User: What is the target?

Reply: It is a protein containing an RNA polymerase sigma-70 region 4 domain, and this sequence may be just one domain of it: MDTVGAELHAFLIQLGKKPDCVSHKTAHYVEHILHLLSADDEETLLHFYGIFGHRQETLKSLADERKISMEELAAQIAKHLRQLAITPEWQMVKNLIHPQ

User: My starting nanobody, numbered sequentially along the chain, is: QVQLVESGGGPVEAGGSLRLSCAASGRTDDLLEMAWFRQAPGKEREFLSVLDVVLGTTSIADSVKGRFTMSRDPAKITVYLQMNGLKPEDTAVYYCAALTRDNDSNNIKDQDTLDWGQGTQVTVSS

Backbone model:
Amino acid sequence: MDTVGAELHAFLIQLGKKPDCVSHKTAHYVEHILHLLSADDEETLLHFYGIFGHRQETLKSLADERKISMEELAAQIAKHLRQLAITPEWQMVKNLIHPQ
Amino acid sequence: QVQLVESGGGPVEAGGSLRLSCAASGRTDDLLEMAWFRQAPGKEREFLSVLDVVLGTTSIADSVKGRFTMSRDPAKITVYLQMNGLKPEDTAVYYCAALTRDNDSNNIKDQDTLDWGQGTQVTVSS
């Protein structure tokens, strides 16, 4: 029932709303995980979630910039989240941000 | 502000099926989740299902699992609730709800922070 990437998705939303929700060290690890993506794919996530000093943009705005539909962009974001969620790097960070 | 309009309710005989629709309009760019709730007479609103707008995944409450299924039109901001094997105890007003980035909570079950539709009546006769 749980989908791959759902926890990462929820965490990134929270991080965009409250950047101080995690320690500076934990935030640095999360930023490092995003570097596992290509530069273009990372930029998409940074702006969609509005994290690490990037201005939050709507799904529509980002899709328009990339000249694709909102549905296509949402699928790309979901793919990137799934790719990151299976990494050992995310699994380690997940234990730092979740109550154990 | 997201505006939600439910449709597809009505009378149905026990054992029957209905498909509810909820169309979202207005400031839909900030949508994170869309959900179905219901409220039977004299009872509190009951969570039924939620769909994540980005991931496209759904979750359904145990009480209706196997009978109710939530889905979406991938080309639209419209979600559906397919209700099969309906029983008289399913009689309720069914509500669509939305969670946006502007909401204070990330939890769809924190009902006070959600944008709500007007509801659609489902009446199941025996």

Where does it sit?

Reply: On a mostly helical surface, where the target's Ile13, Phe48, Tyr49 and Ile77 offer nonpolar faces alongside polar His9, Gln14 and Lys17. All structures and binding effects here are a model's predictions, presumably reasonable but not measured.

User: Is the D29G, L32Y mutant predicted to be the better binder?

Reply: No, predicted worse. In CDR1, Asp29 rests against the target's Thr58 and Lys60, whereas glycine only grazes Thr58 and Leu59. Tyr32 meets the target's Ile13 just as leucine does, so its bulk adds no new partner.

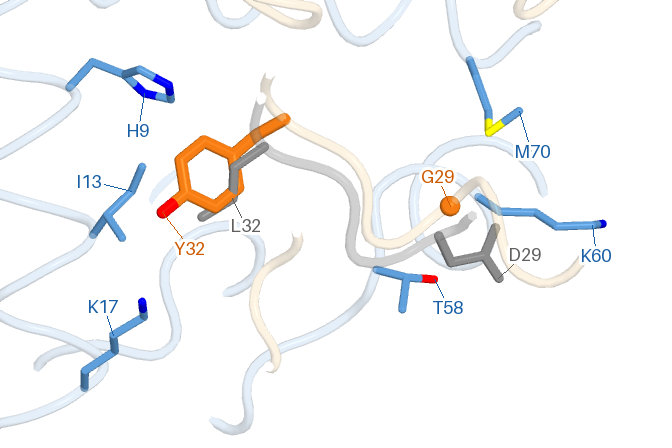
D29G and L32Y near the target's Ile13, Thr58 and Lys60, with old side chains gray, new ones orange and target residues blue. Only one of the repeated predictions is pictured each time, with dashes for its possible hydrogen bonds; the text goes by what most predictions agree on, which may be fewer bonds.

User: If we swap in D29S and R101W, does the binder hold on any differently?

Reply: Yes, it is predicted to hold on far better. Arg101 in CDR3 touches the target's Phe48 and Gln56, hydrogen-bonding to the Phe48 backbone. Tryptophan gives up that bond but also covers Ile13, Lys17 and Tyr49, and its broad ring probably suits this nonpolar patch. Ser29 keeps only the target's Thr58, while the binder's Thr100 takes up a backbone bond to Lys17 and Asn106 loses its bond there. Both mutations carry forward.

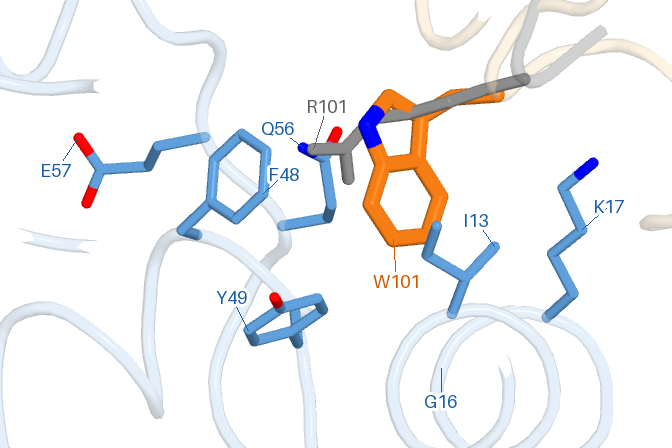
R101W among the target's Ile13, Lys17, Phe48, Tyr49 and Gln56.

User: True or false: adding S59M and T100Y makes it bind less tightly than the best design so far.

Reply: True, the prediction is far worse, with no reliable placement on the target. The binder's Ser59 has no steady contact to lose, and Thr100 bonds through its backbone. The larger side chains might disturb the nanobody's own loops.

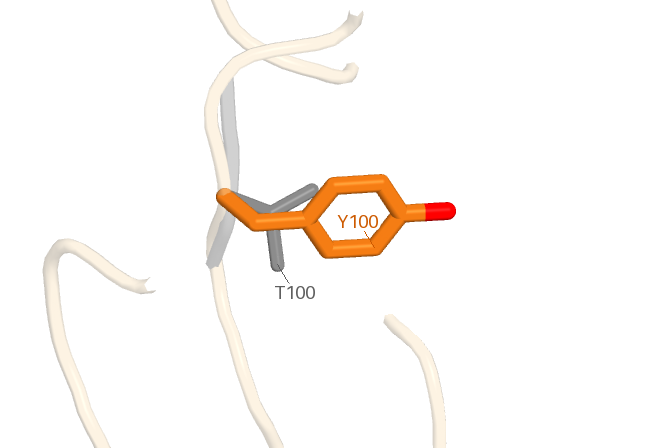
T100Y laid onto the earlier pose, with no target residue close enough to draw.

User: Would ordering L32Y with N106S give me a better binder?

Reply: No, a worse one is expected. Tyr32 keeps the target's Ile13 and adds a hydrogen bond to Lys17. However, Asn106 in CDR3 bonds to the target's Ala10 backbone and leans on Gln14, while the shorter serine scarcely reaches the surface.

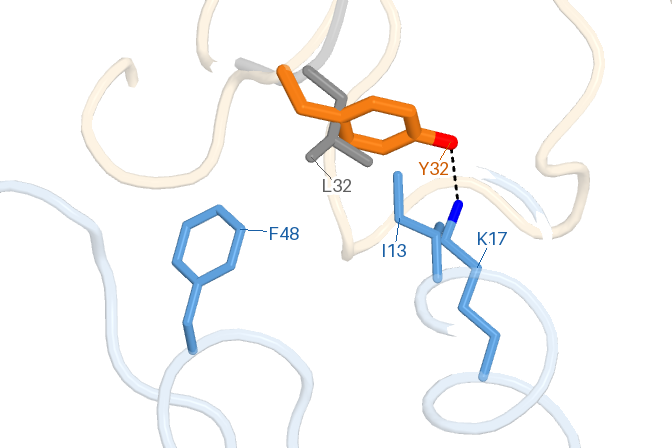
L32Y beside the target's Ile13, Lys17 and Phe48.

User: Would V54Q with N106R hurt the grip?

Reply: Yes, predicted binding is far weaker, and the model cannot place it confidently. Val54 in CDR2 nestles against the target's His9, Phe48 and Ile77, a pocket that may reject polar glutamine. Arg106 could also bring positive charge near the target's Lys17.

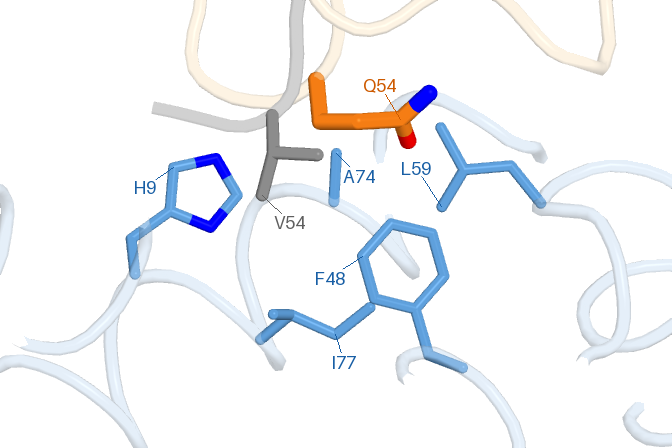
V54Q laid onto the earlier pose, near the target's His9, Phe48 and Ile77.

User: Quick check on G56Q with N106I: gain, loss or wash?

Reply: A predicted gain, and both carry forward. Ile106 trades asparagine's backbone bond for contact with the target's Gln14, Lys17 and Lys18, plausibly along their hydrocarbon stems. The binder's Asp104 gains a backbone bond to Lys18. Its new Gln56 only brushes the target's Glu71, Ala74 and Ala75, where glycine had no steady contact.

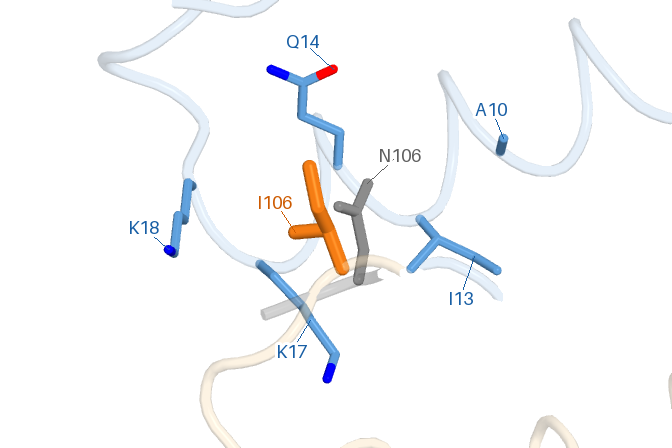
N106I beside the target's Gln14, Lys17 and Lys18.

User: Is the L99I, I106V mutant predicted to be better?

Reply: No, predicted comparable, so neither is kept. Either residue at binder position 99 just grazes the target's Lys17. Val106 exchanges the two target lysines for Ala10 while keeping Gln14, and Asp104 loses its bond, apparently at little net cost.

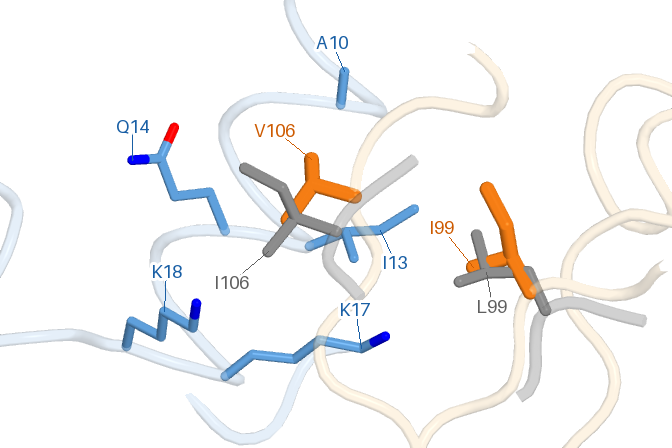
I106V and L99I near the target's Ala10, Gln14 and Lys17.

User: Do V54S and W101N change its hold?

Reply: Yes, the modelled hold is far weaker, and the binder sits differently. Ser54 hydrogen-bonds to the target's His9 and Asn101 to its Ala10 backbone, but the packing of both valine and tryptophan is gone. Small polar groups seem poor substitutes for that nonpolar cover.

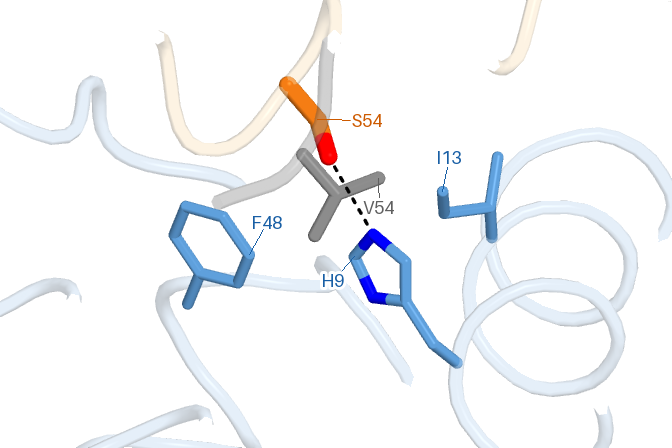
V54S near the target's His9, Ile13 and Phe48, with the old binder laid onto the new pose.

User: True or false: L55Y with D104N binds less tightly.

Reply: True, as predicted. Leu55 in CDR2 lies against the target's Ala6, His9 and Ala78. Tyrosine adds Leu81, Arg82 and bonds to the backbone from Val4 to Ala6, and Asn104 keeps aspartate's backbone bond. Yet the binder's Trp101 leaves Phe48, so the bigger ring may shift the fit.

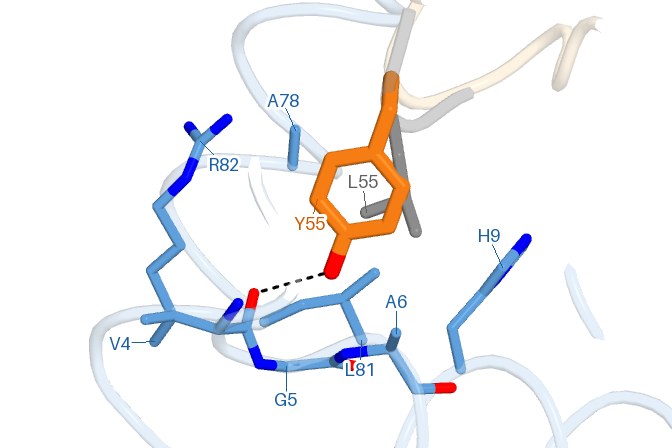
L55Y near the target's Ala6, His9, Ala78 and Leu81.

User: Would ordering D52N with V54A get me a better binder?

Reply: No, a far worse one by prediction. Asp52 in CDR2 hydrogen-bonds to the target's His9, which asparagine hardly reaches here. Ala54 retains only Phe48, probably leaving the pocket underfilled. The binder's Leu55 also slips off His9, and Trp101 off Phe48.

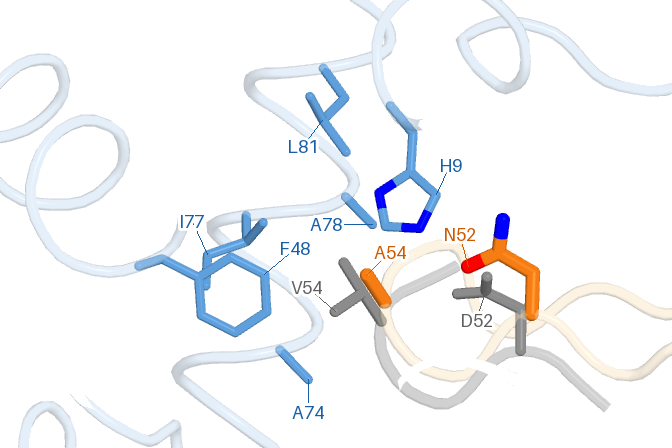
V54A and D52N near the target's His9, Phe48 and Ile77.

User: Would S105A with I106M hurt the grip?

Reply: No, they are predicted to improve it, and both carry forward. Ala105 keeps serine's backbone bond to the target's Lys17, and Met106 covers the same residues as isoleucine. The binder's Leu32 gains Phe48, while Asp104 loses its bond. Flexible methionine may fit more snugly, though the contacts don't settle it.

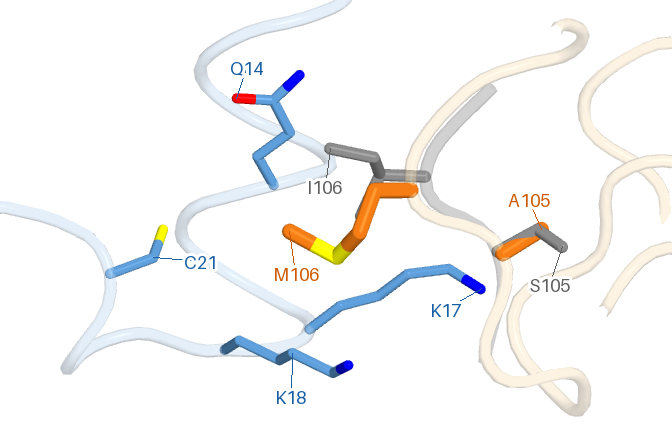
I106M and S105A near the target's Gln14, Lys17 and Lys18.

User: And D52H with N103W: gain, loss or wash?

Reply: A large predicted loss, with no trustworthy binding arrangement. The binder's Asp52 bonds to the target's His9, and Asn103 holds Lys17 through both backbone and side chain. Bulky rings could disrupt either polar contact.

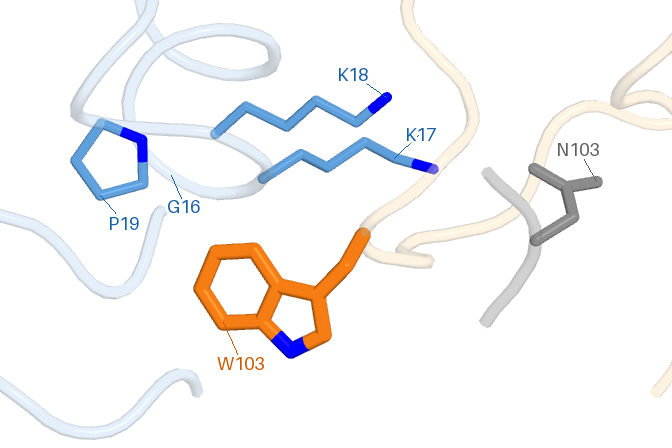
N103W laid onto the earlier pose, near the target's Lys17 and Lys18.

User: Is the W101H, N103E mutant predicted to be the better binder?

Reply: No, predicted far worse. His101 hydrogen-bonds to the target's Gln56 and Lys17 but loses tryptophan's cover of Ile13, Phe48 and Tyr49. Glu103 keeps only the backbone bond to Lys17, forming no salt bridge despite its charge.

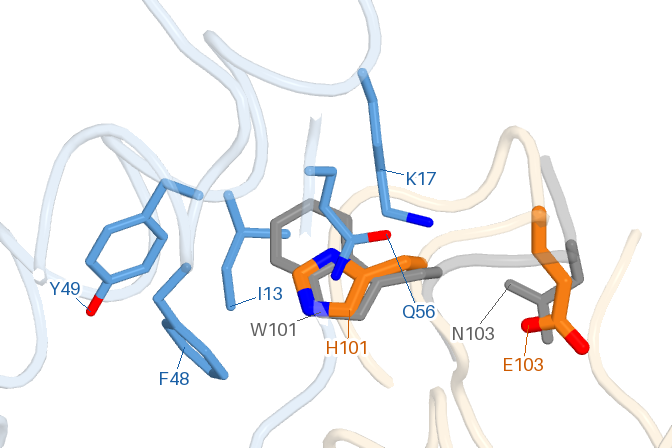
W101H and N103E near the target's Lys17, Phe48 and Gln56.

User: If we swap in D52N and L55I, does it hold on differently?

Reply: Yes, it is expected to lose hold. Asn52 preserves the bond to the target's His9, and Ile55 touches the same residues as leucine. The contacts don't explain the drop, though lost charge or different branching might.

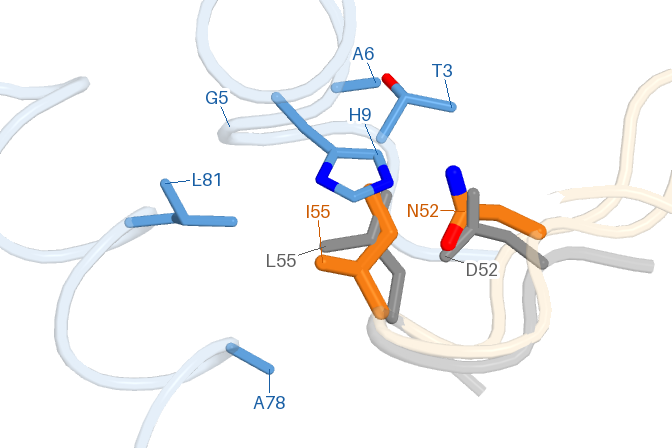
L55I and D52N near the target's Ala6, His9 and Ala78.

User: True or false: L32F with V53G binds less tightly.

Reply: True, and the predicted drop is large. Phe32 keeps leucine's contacts with the target's Ile13 and Phe48, but the binder's Trp101 loses both, perhaps crowded out. Val53 only skims the target, though glycine there could loosen CDR2.

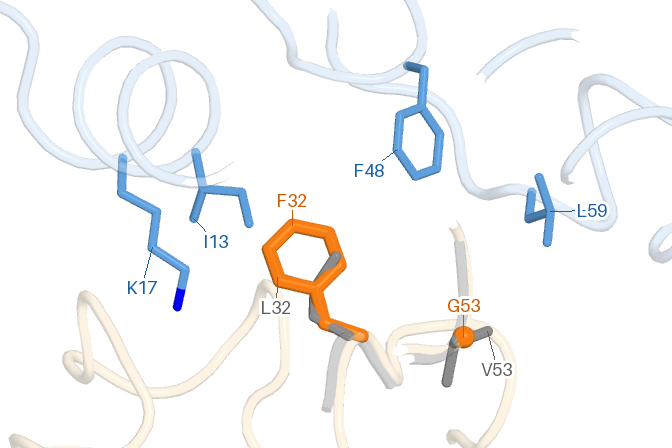
L32F and V53G near the target's Ile13, Phe48 and Leu59.

User: Would ordering D30L with V54I give me a better binder?

Reply: No, a predicted equivalent, so neither is kept. Binder position 30 grazes the target's Thr58 either way. Ile54 retains valine's partners and adds the target's Leu59 and Ala74, suggesting that the pocket tolerates a slightly larger nonpolar side chain.

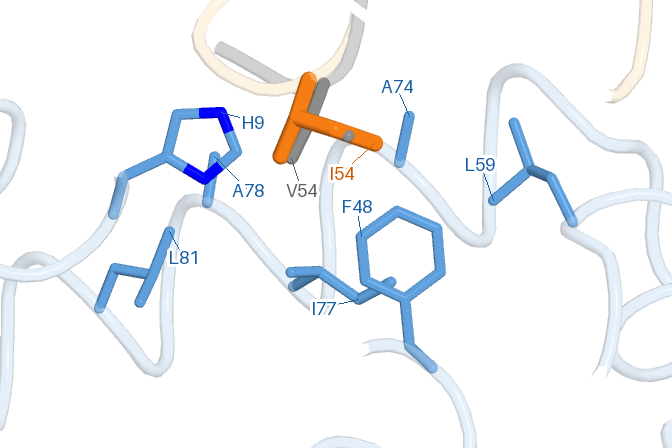
V54I among the target's His9, Phe48, Leu59, Ala74 and Ile77.

User: Would L32Q with L55V hurt the grip?

Reply: Yes, the predicted grip is much weaker. Gln32 trades packing on the target's Ile13 and Phe48 for a bond to Lys17, and the shorter Val55 reaches only His9. The binder's Thr100 and Trp101 also lose Lys17, so the damage seems to spread into CDR3.

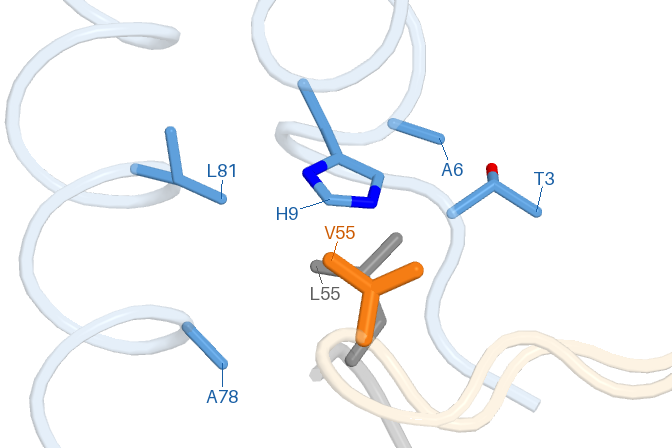
L55V near the target's Ala6, His9 and Ala78.

User: And V53W with W101Y: gain, loss or wash?

Reply: A large predicted loss. Tyr101 touches the target's Phe48 and Gln56 and bonds to the Phe48 backbone, much as arginine did, but misses tryptophan's Ile13, Lys17 and Tyr49. Trp53, like valine, hardly touches the target. A new salt bridge from the binder's Arg72 to the target's Glu71 does not compensate.

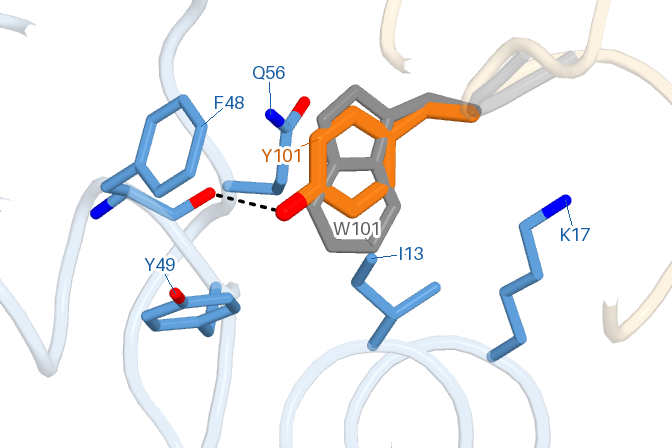
W101Y near the target's Ile13, Lys17, Phe48, Tyr49 and Gln56.

User: Which design comes out best overall?

Reply: The one carrying D29S, G56Q, R101W, S105A and N106M, predicted to bind far better than the start, with a confidently modelled interface: QVQLVESGGGPVEAGGSLRLSCAASGRTSDLLEMAWFRQAPGKEREFLSVLDVVLQTTSIADSVKGRFTMSRDPAKITVYLQMNGLKPEDTAVYYCAALTWDNDAMNIKDQDTLDWGQGTQVTVSS

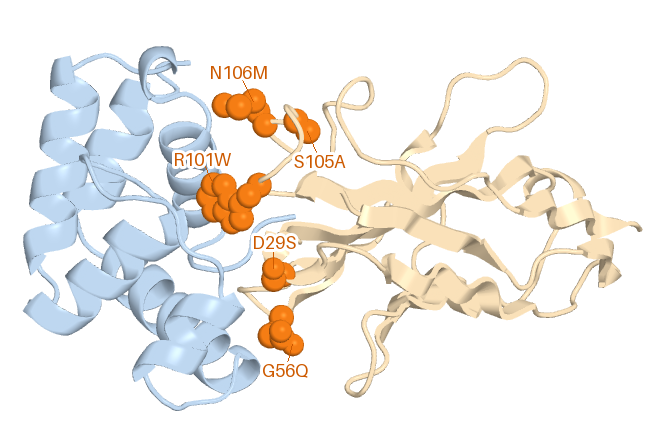
The final complex, with the target pale blue, the binder pale orange and side chains that differ from the start as orange spheres.

User: So what does this target want from a binder?

Reply: Mutations came in pairs, so individual credit is inferred. The predictions favor tryptophan at binder position 101 and leucine at 32, sharing the target's Ile13 and Phe48. In CDR2 they favor valine or isoleucine at 54, with Asp52 and Leu55 holding the target's His9. Around the target's Lys17, they favor backbone bonds from binder positions 100, 103 and 105, asparagine at 103, and a nonpolar side chain at 106, with methionine in the best design.

They disfavor smaller or polar replacements at 54 and 101, aromatic rings at 32 and 55, and replacing Asp52. Above all, avoid trading nonpolar packing for new hydrogen bonds, which repeatedly goes with weaker predicted binding.